Engineer: The target is a DUF6894 domain-containing protein from Methylobacterium, possibly just one domain of it, and the binder is a nanobody.

Target sequence: MPRYFFDTNDGLDFRDHIGCEFRDQAALRRGALKAITGLLAAGSEKCDSYSVVLQVRDEQDETIFVIRSVCQIDIQDKF

Starting design: QVQLQESGGGLVQPGGSLRLSCAASGSVSRIYSRGWYRQAPGKQRELVAAIHIFGLERYADSVKGRFTISRDNAKNTVYLQMNSLKPEDTAVYYCTADGYRGTNEYWGQGTQVTVSS

Predicted structure:
């Protein structure tokens, strides 16, 4: 099964040396979306603005795709 | 500063099971992955299993279907359930944690697993 690496940046760089195996491109996309959604939620618990970039690399060290995400919580006067 | 403590190693007969535990303590603000490596005498250290912060798991081909990594975030502990053990699984098992410094930053002291009649 092909192996892919999920590098992340949320102000700090993390290079994934472990990787994960995915059966096909649809599974890879679902895995990447699940990963970045979890990171965004965790980072947003204490910050009203939080951004994460997730870069997917293959075993040849080539980028397959990048997901860029931002969560912004706008507090209204009544809250 | 993260400290890792393995437990659960020992002597077991072929076909048996063991569960390894790795408790993490210290200043653990951002660990991206937890894992297990092993090293048999005269051999290179190899990845056994790992779990990313986002729940994705990786296994060495030699242990797929027999070993399961899991975690208990409330206890800052990861586990390696090892089933259907073979003599070839005999090794020192090290737990690891990979942090924001970009590599496997933290290693336990290791726990011996011996599979023998």
């Amino acid at each position: 099964m092909p192996r892919y690496f999920f590098d992340t940046n949320d102000g700090l760089d993390f290079r994934d040396h472990i990787g994960c195996e995915f059966r096909d491109q649809a599974a890879l996309r679902r895995g990447a979306l699940k990963a970045i959604t979890g990171l965004l939620a965790a980072g947003s618990e204490k910050c009203d603005s939080y951004s994460v970039v997730l870069q997917v690399r293959d075993e040849q060290d080539e980028t397959i795709f990048v997901i860029r995400s931002v969560c912004q919580i706008d507090i209204q006067d009544k809250f | 500063q993260v400290q890792l403590q393995e437990s659960g190693g020992g002597l077991v007969q072929p076909g048996g099971s063991l569960r390894l535990s790795c408790a993490a303590s210290g200043s653990v603000s951002r660990i991206y992955s937890r894992g297990w490596y092993r090293q048999a005498p005269g051999k290179q250290r190899e990845l056994v299993a790992a779990i990313h912060i986002f729940g994705l798991e990786r296994y060495a081909d030699s242990v797929k279907g027999r070993f399961t990594i899991s975690r208990d975030n409330a206890k800052n502990t990861v586990y390696l359930q090892m089933n259907s053990l073979k003599p070839e699984d005999t090794a020192v098992y090290y737990c690891t944690a990979d942090g924001y410094r970009g590599t496997n930053e933290y290693w336990g002291q290791g726990t011996q697993v011996t599979v023998s009649s």

How does the nanobody sit?

Analyst: Every structure and outcome here is computed, and none rests on a binding measurement. Numbering runs sequentially along each chain. In the binder's CDR2, F54 rests against the target's F6, A35 and L39, and L56 against F6 and C20. A50, H52 and R58 surround target I18, and H52 hydrogen-bonds to D16. Y32 in CDR1 and Y100 in CDR3 share target F14, while framework K64 forms a salt bridge with target E21.

Engineer: What does R30P+F54L do to the binder?

Analyst: It underperforms the starting design badly in silico, with no reliable binding pose. R30 only grazed target L12, whereas F54 lay against F6, A35 and L39. Leucine may cover that hydrophobic patch poorly, or proline may distort CDR1.

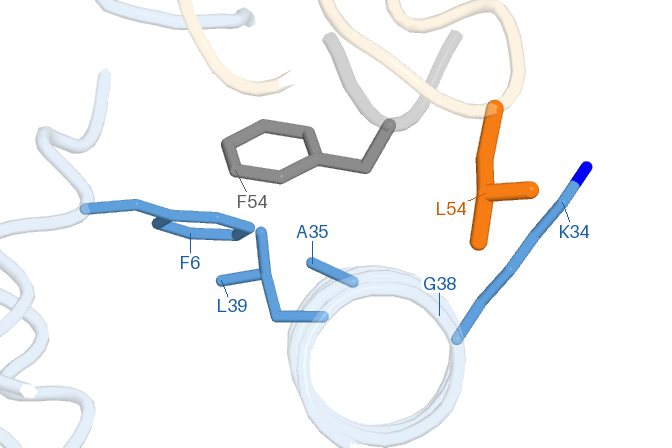
F54L laid onto the earlier pose near target F6, A35 and L39, with the old side chain gray, the new one orange and target residues blue. These views use one predicted model apiece and draw its polar contacts as dashes; the text goes by what most predictions agree on, which may be fewer bonds.

Engineer: And L56E+Y100F?

Analyst: The predicted effect is strongly negative, and the pose becomes uncertain. Glutamate puts a charge where leucine met target F6 and C20, plausibly a greater cost than removing the hydroxyl from Y100, which touched L12 and F14.

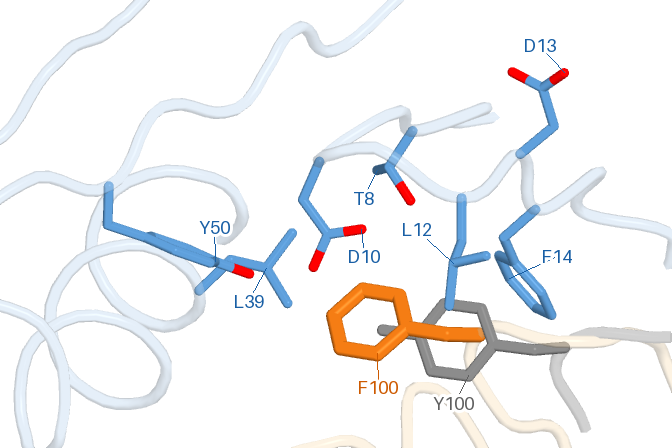
Y100F beside target D10, L12 and F14.

Engineer: How does D98S+Y100H fare?

Analyst: It is predicted to be harmless, about level with the start, which we keep. D98 brushed target R15 and H17, while serine reaches F14. H100 retains L12 but loses F14, and binder T103 gains hydrogen bonds to the target backbone. These changes may offset each other.

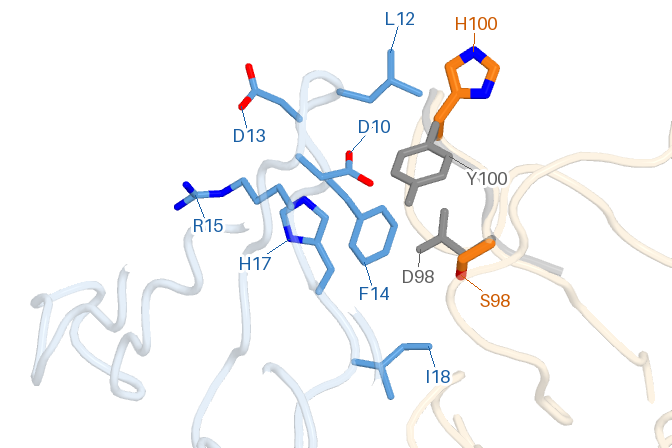
D98S+Y100H near target L12, F14, R15 and H17.

Engineer: What about F54V alone?

Analyst: This mutant scores far below the start and has no dependable pose. Valine is hydrophobic too, but probably too short to span target F6, A35 and L39 as the ring does.

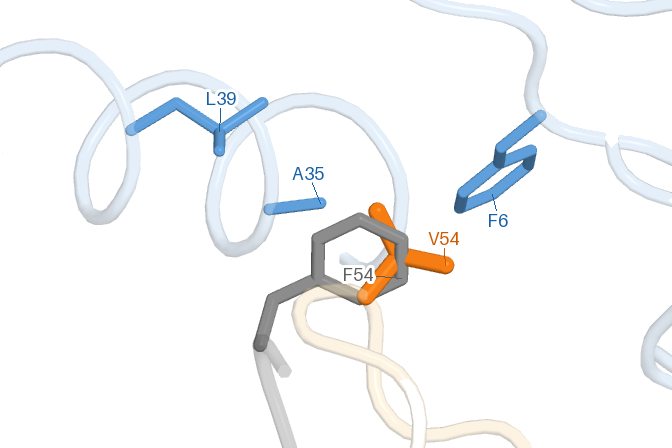
F54V facing target F6, A35 and L39.

Engineer: Suppose we make A50S+G99D.

Analyst: The modelled interface deteriorates sharply, leaving no trustworthy placement. A50 touched target I18, and G99 skimmed F14. Both replacements bring polar groups toward hydrophobic side chains, so either could be responsible.

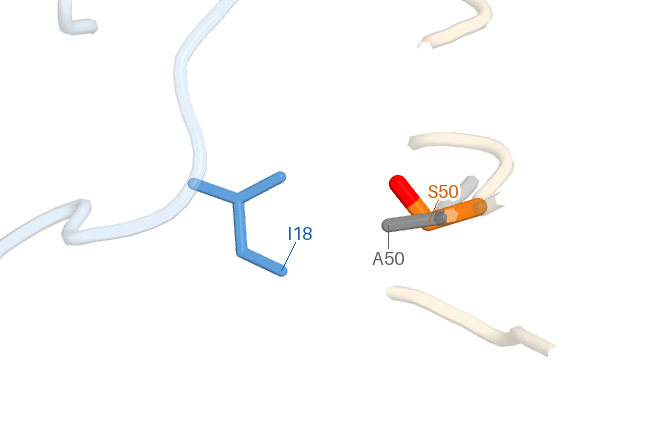
A50S next to target I18.

Engineer: What comes of S33D+D98Y?

Analyst: It scores below the start. Y98 leans on target H17, which aspartate only brushed, and D33 meets I18 more fully than serine did. However, D33 also lies near target D16, and repulsion between those acids may outweigh the added contact.

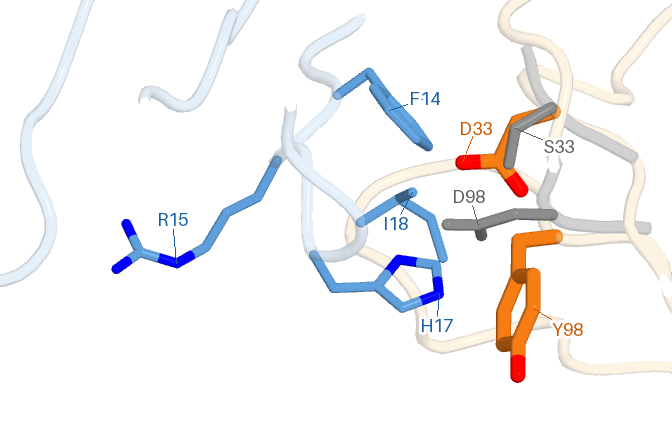
S33D+D98Y near target F14, H17 and I18.

Engineer: And A50V+G99F?

Analyst: The pair is predicted to be very harmful, and no convincing pose emerges. Since polar replacements here also fared poorly, space may be tight beside target I18 or F14, or CDR3 may need glycine's flexibility. Neither position is isolated.

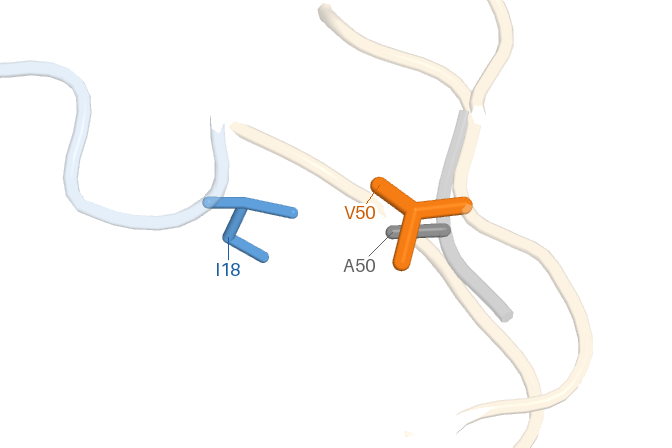
A50V next to target I18.

Engineer: Where does R30L+Y100Q land?

Analyst: It scores far below the start, without a settled pose. The binder loses a charge near target L12 and the ring that met L12 and F14. The contacts cannot say which matters more.

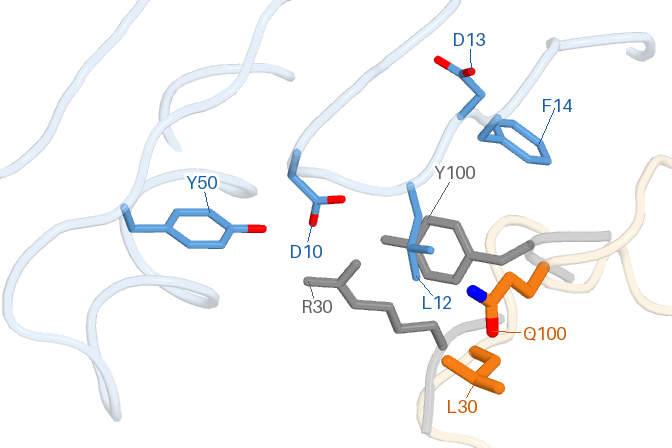
R30L+Y100Q laid onto the earlier pose near target D10, L12 and F14.

Engineer: What does H52Y do?

Analyst: It outperforms the start in silico and becomes the best design so far. Tyrosine keeps histidine's hydrogen bond to target D16 and its contact with I18. It also rests against D16 and C20 and hydrogen-bonds to the G19 backbone. The larger ring seems to fill this loop while satisfying its polar groups.

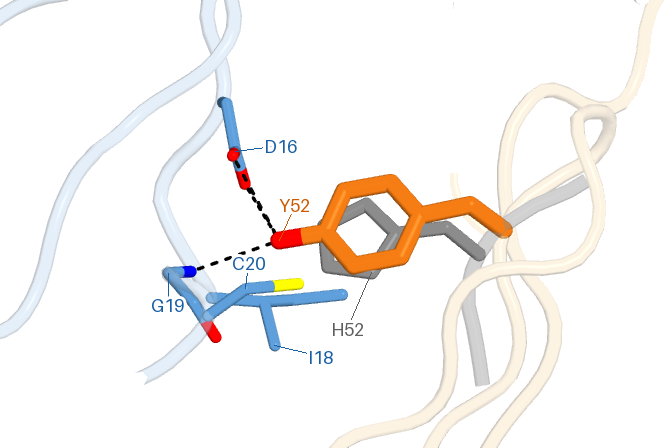
H52Y among target D16, I18, G19 and C20.

Engineer: Building on that, what about Y52I+I53R?

Analyst: The modelled interface deteriorates severely. Isoleucine still touches target I18 and C20 but cannot make tyrosine's hydrogen bonds to D16 and G19. Position 53, formerly just brushing L39, now bonds to T8 and meets F14. Binder F54 and L56 both leave target F6, suggesting that CDR2 shifts off its hydrophobic seat.

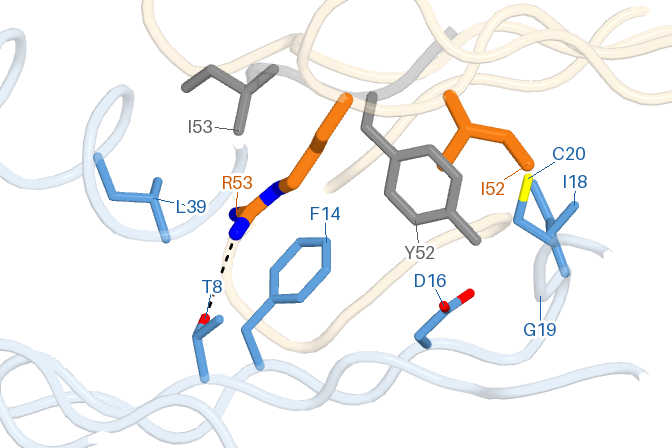
Y52I+I53R near target T8, F14, D16 and I18.

Engineer: And F54I?

Analyst: It scores well below the H52Y design. Isoleucine reaches the same target F6, A35 and L39, although binder R30 loses a salt bridge with D10. The contacts do not fully explain the drop; a branched chain may fit less snugly than a flat ring.

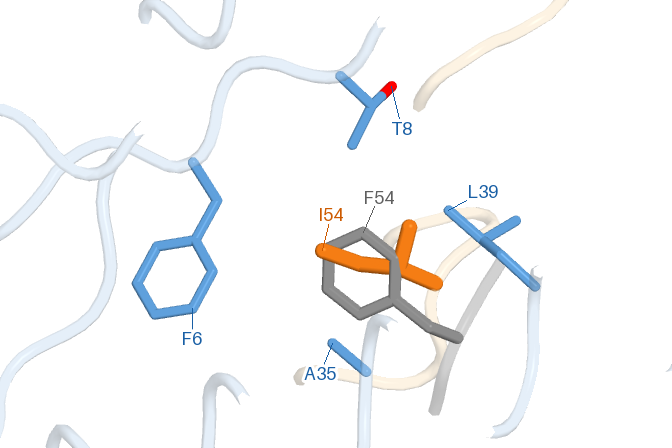
F54I facing target F6, A35 and L39.

Engineer: How about Y52R+Y100K?

Analyst: The predicted effect is heavily negative. R52 forms a salt bridge with target D16 but loses I18 and the G19 backbone bond. K100 gives up tyrosine's contact with L12 and only skims D13. Either loss could contribute.

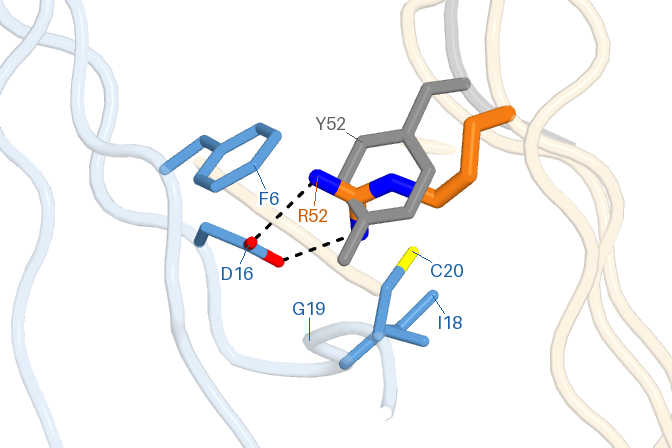
Y52R near target D16, I18, G19 and C20.

Engineer: What happens with T103S+N104H in CDR3?

Analyst: It scores about level, and we stay with the H52Y design. Serine loses threonine's contact with target H17, while binder E105 gains a hydrogen bond to it, perhaps compensating. Position 104 makes no lasting contact before or after.

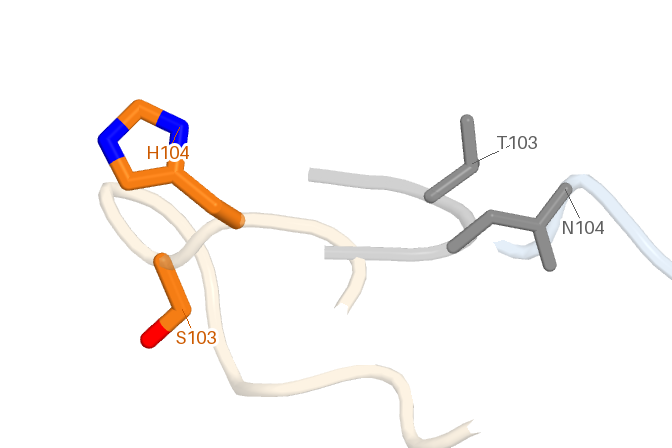
T103S+N104H with the old binder laid onto the new pose and no target residue close enough to draw.

Engineer: And Y52R by itself?

Analyst: It underperforms the best design so far by a wide margin in silico. Arginine pairs with target D16 but loses tyrosine's contacts with I18, G19 and C20. Matching the charge apparently cannot make up for the ring's fit.

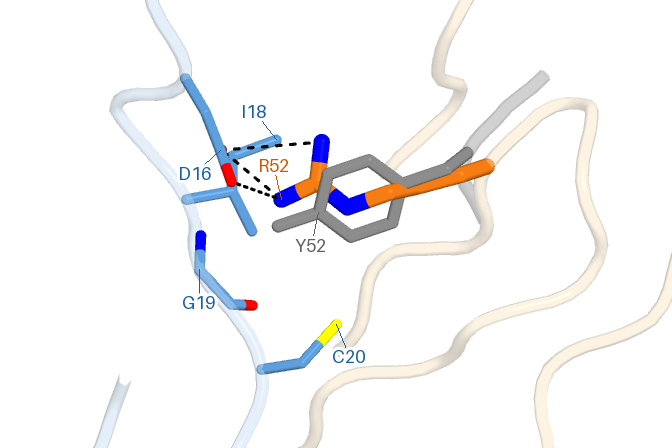
Y52R beside target D16, I18, G19 and C20.

Engineer: What does F54Y+R101G bring?

Analyst: The modelled interface improves, and both replacements carry forward. Y54 preserves the ring against target F6, A35 and L39. R101 had no lasting contact, whereas glycine makes a backbone-to-backbone hydrogen bond with D13, perhaps because the loop bends more freely. Binder Y32 also bonds to T8, and L56 reaches helix residues G31 and K34. The credit cannot be divided.

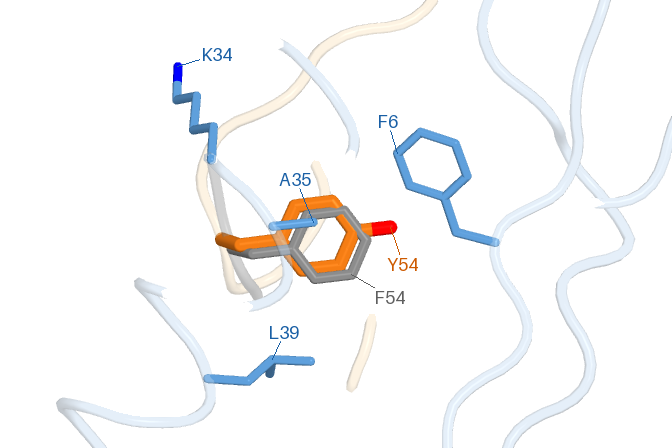
F54Y near target F6, K34, A35 and L39.

Engineer: On that design, what about Y32M+T103E?

Analyst: The pair is predicted to be helpful and gives a new best design so far. Methionine gives up tyrosine's hydrogen bond and contact with target T8, but keeps F14 and adds L39, so its flexible chain may suit this hydrophobic surface. E103 touches H17, where T103 no longer had a stable contact. Either could drive the gain.

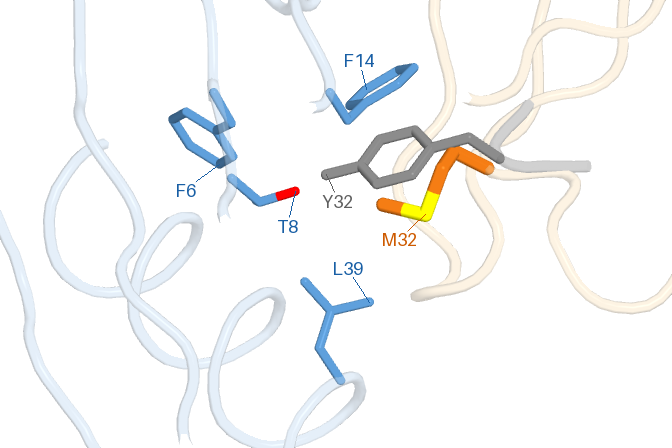
Y32M near target T8, F14 and L39.

Engineer: And Y52R+N104D?

Analyst: This mutant scores far below the best design so far. R52 bridges to target D16 and this time retains I18 and the G19 backbone bond, though it loses C20. Position 104 stays out of contact. With so much preserved, the missing ring is a plausible cause.

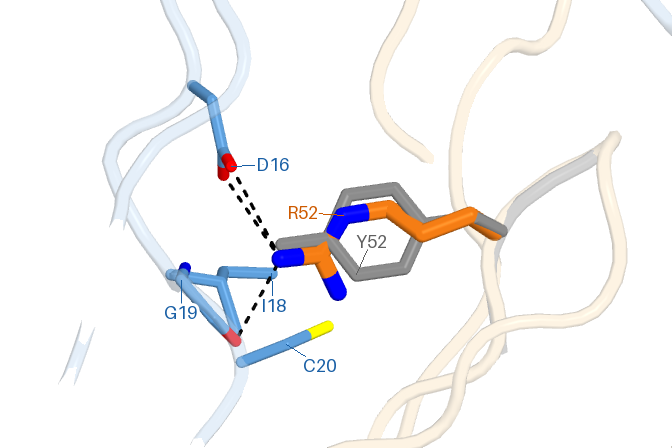
Y52R alongside target D16, I18, G19 and C20.

Engineer: What is the effect of Y54W+G55Y?

Analyst: The predicted effect is negative. Tryptophan keeps target F6, A35 and L39 and extends to T8 and F14, but binder M32 loses L39, perhaps crowded out. G55 grazed K34, while Y55 finds no lasting partner, and losing glycine may strain the CDR2 turn.

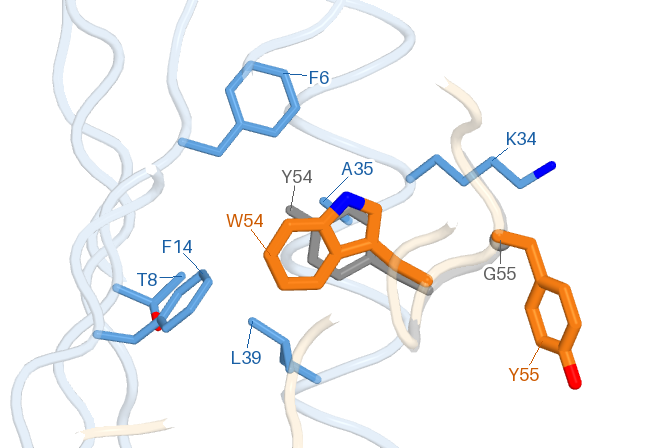
Y54W+G55Y near target F6, T8, F14, K34 and L39.

Engineer: How does R58T+Y100K do?

Analyst: It outperforms the best design so far in silico and is kept. R58 sat close to target R3, another positive charge. Threonine hydrogen-bonds to R3 instead and touches C20, though it gives up I18, which binder L47 now reaches. K100 keeps tyrosine's contacts with L12 and F14, drops D13 and forms a salt bridge with D10. Better charge matching may explain the gain, but neither replacement is isolated. Y100K earlier accompanied Y52R, which scores poorly even alone.

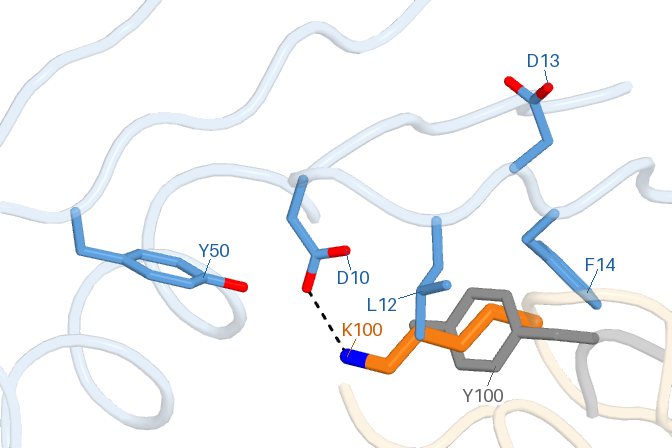
Y100K near target D10, L12, D13 and F14.

Engineer: Which design is best overall?

Analyst: The one carrying Y32M+H52Y+F54Y+R58T+Y100K+R101G+T103E. It scores far above the start, and its interface is predicted with confidence.

Final design: QVQLQESGGGLVQPGGSLRLSCAASGSVSRIMSRGWYRQAPGKQRELVAAIYIYGLETYADSVKGRFTISRDNAKNTVYLQMNSLKPEDTAVYYCTADGKGGENEYWGQGTQVTVSS

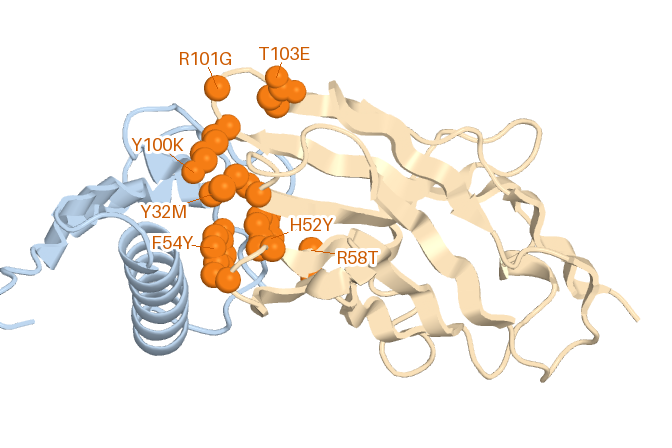
The final complex, with the target pale blue, the binder pale orange and side chains that differ from the start as orange spheres.

Engineer: So what does this target want from a binder?

Analyst: The predictions favor two aromatic anchors in CDR2. Binder position 52 prefers tyrosine, which fills the target's D16 to C20 loop and hydrogen-bonds there. Position 54 needs a phenylalanine or tyrosine ring against target F6, A35 and L39. Around them, the best design has hydrophobic M32 on F14 and L39, L56 on F6 and the helix, and small A50 beside I18.

With evidence only from paired replacements, the predictions also favor neutral, polar T58 beside target R3, positive K100 beside D10, and G101 against the D13 backbone.

They argue against arginine at binder position 52 and aliphatic side chains at 54. Less certainly, avoid acids at 33 and 56, replacements at 50 and 99, and added bulk at 54 and 55. Throughout, an extra contact is no guarantee of stronger predicted binding when it costs an anchor its fit.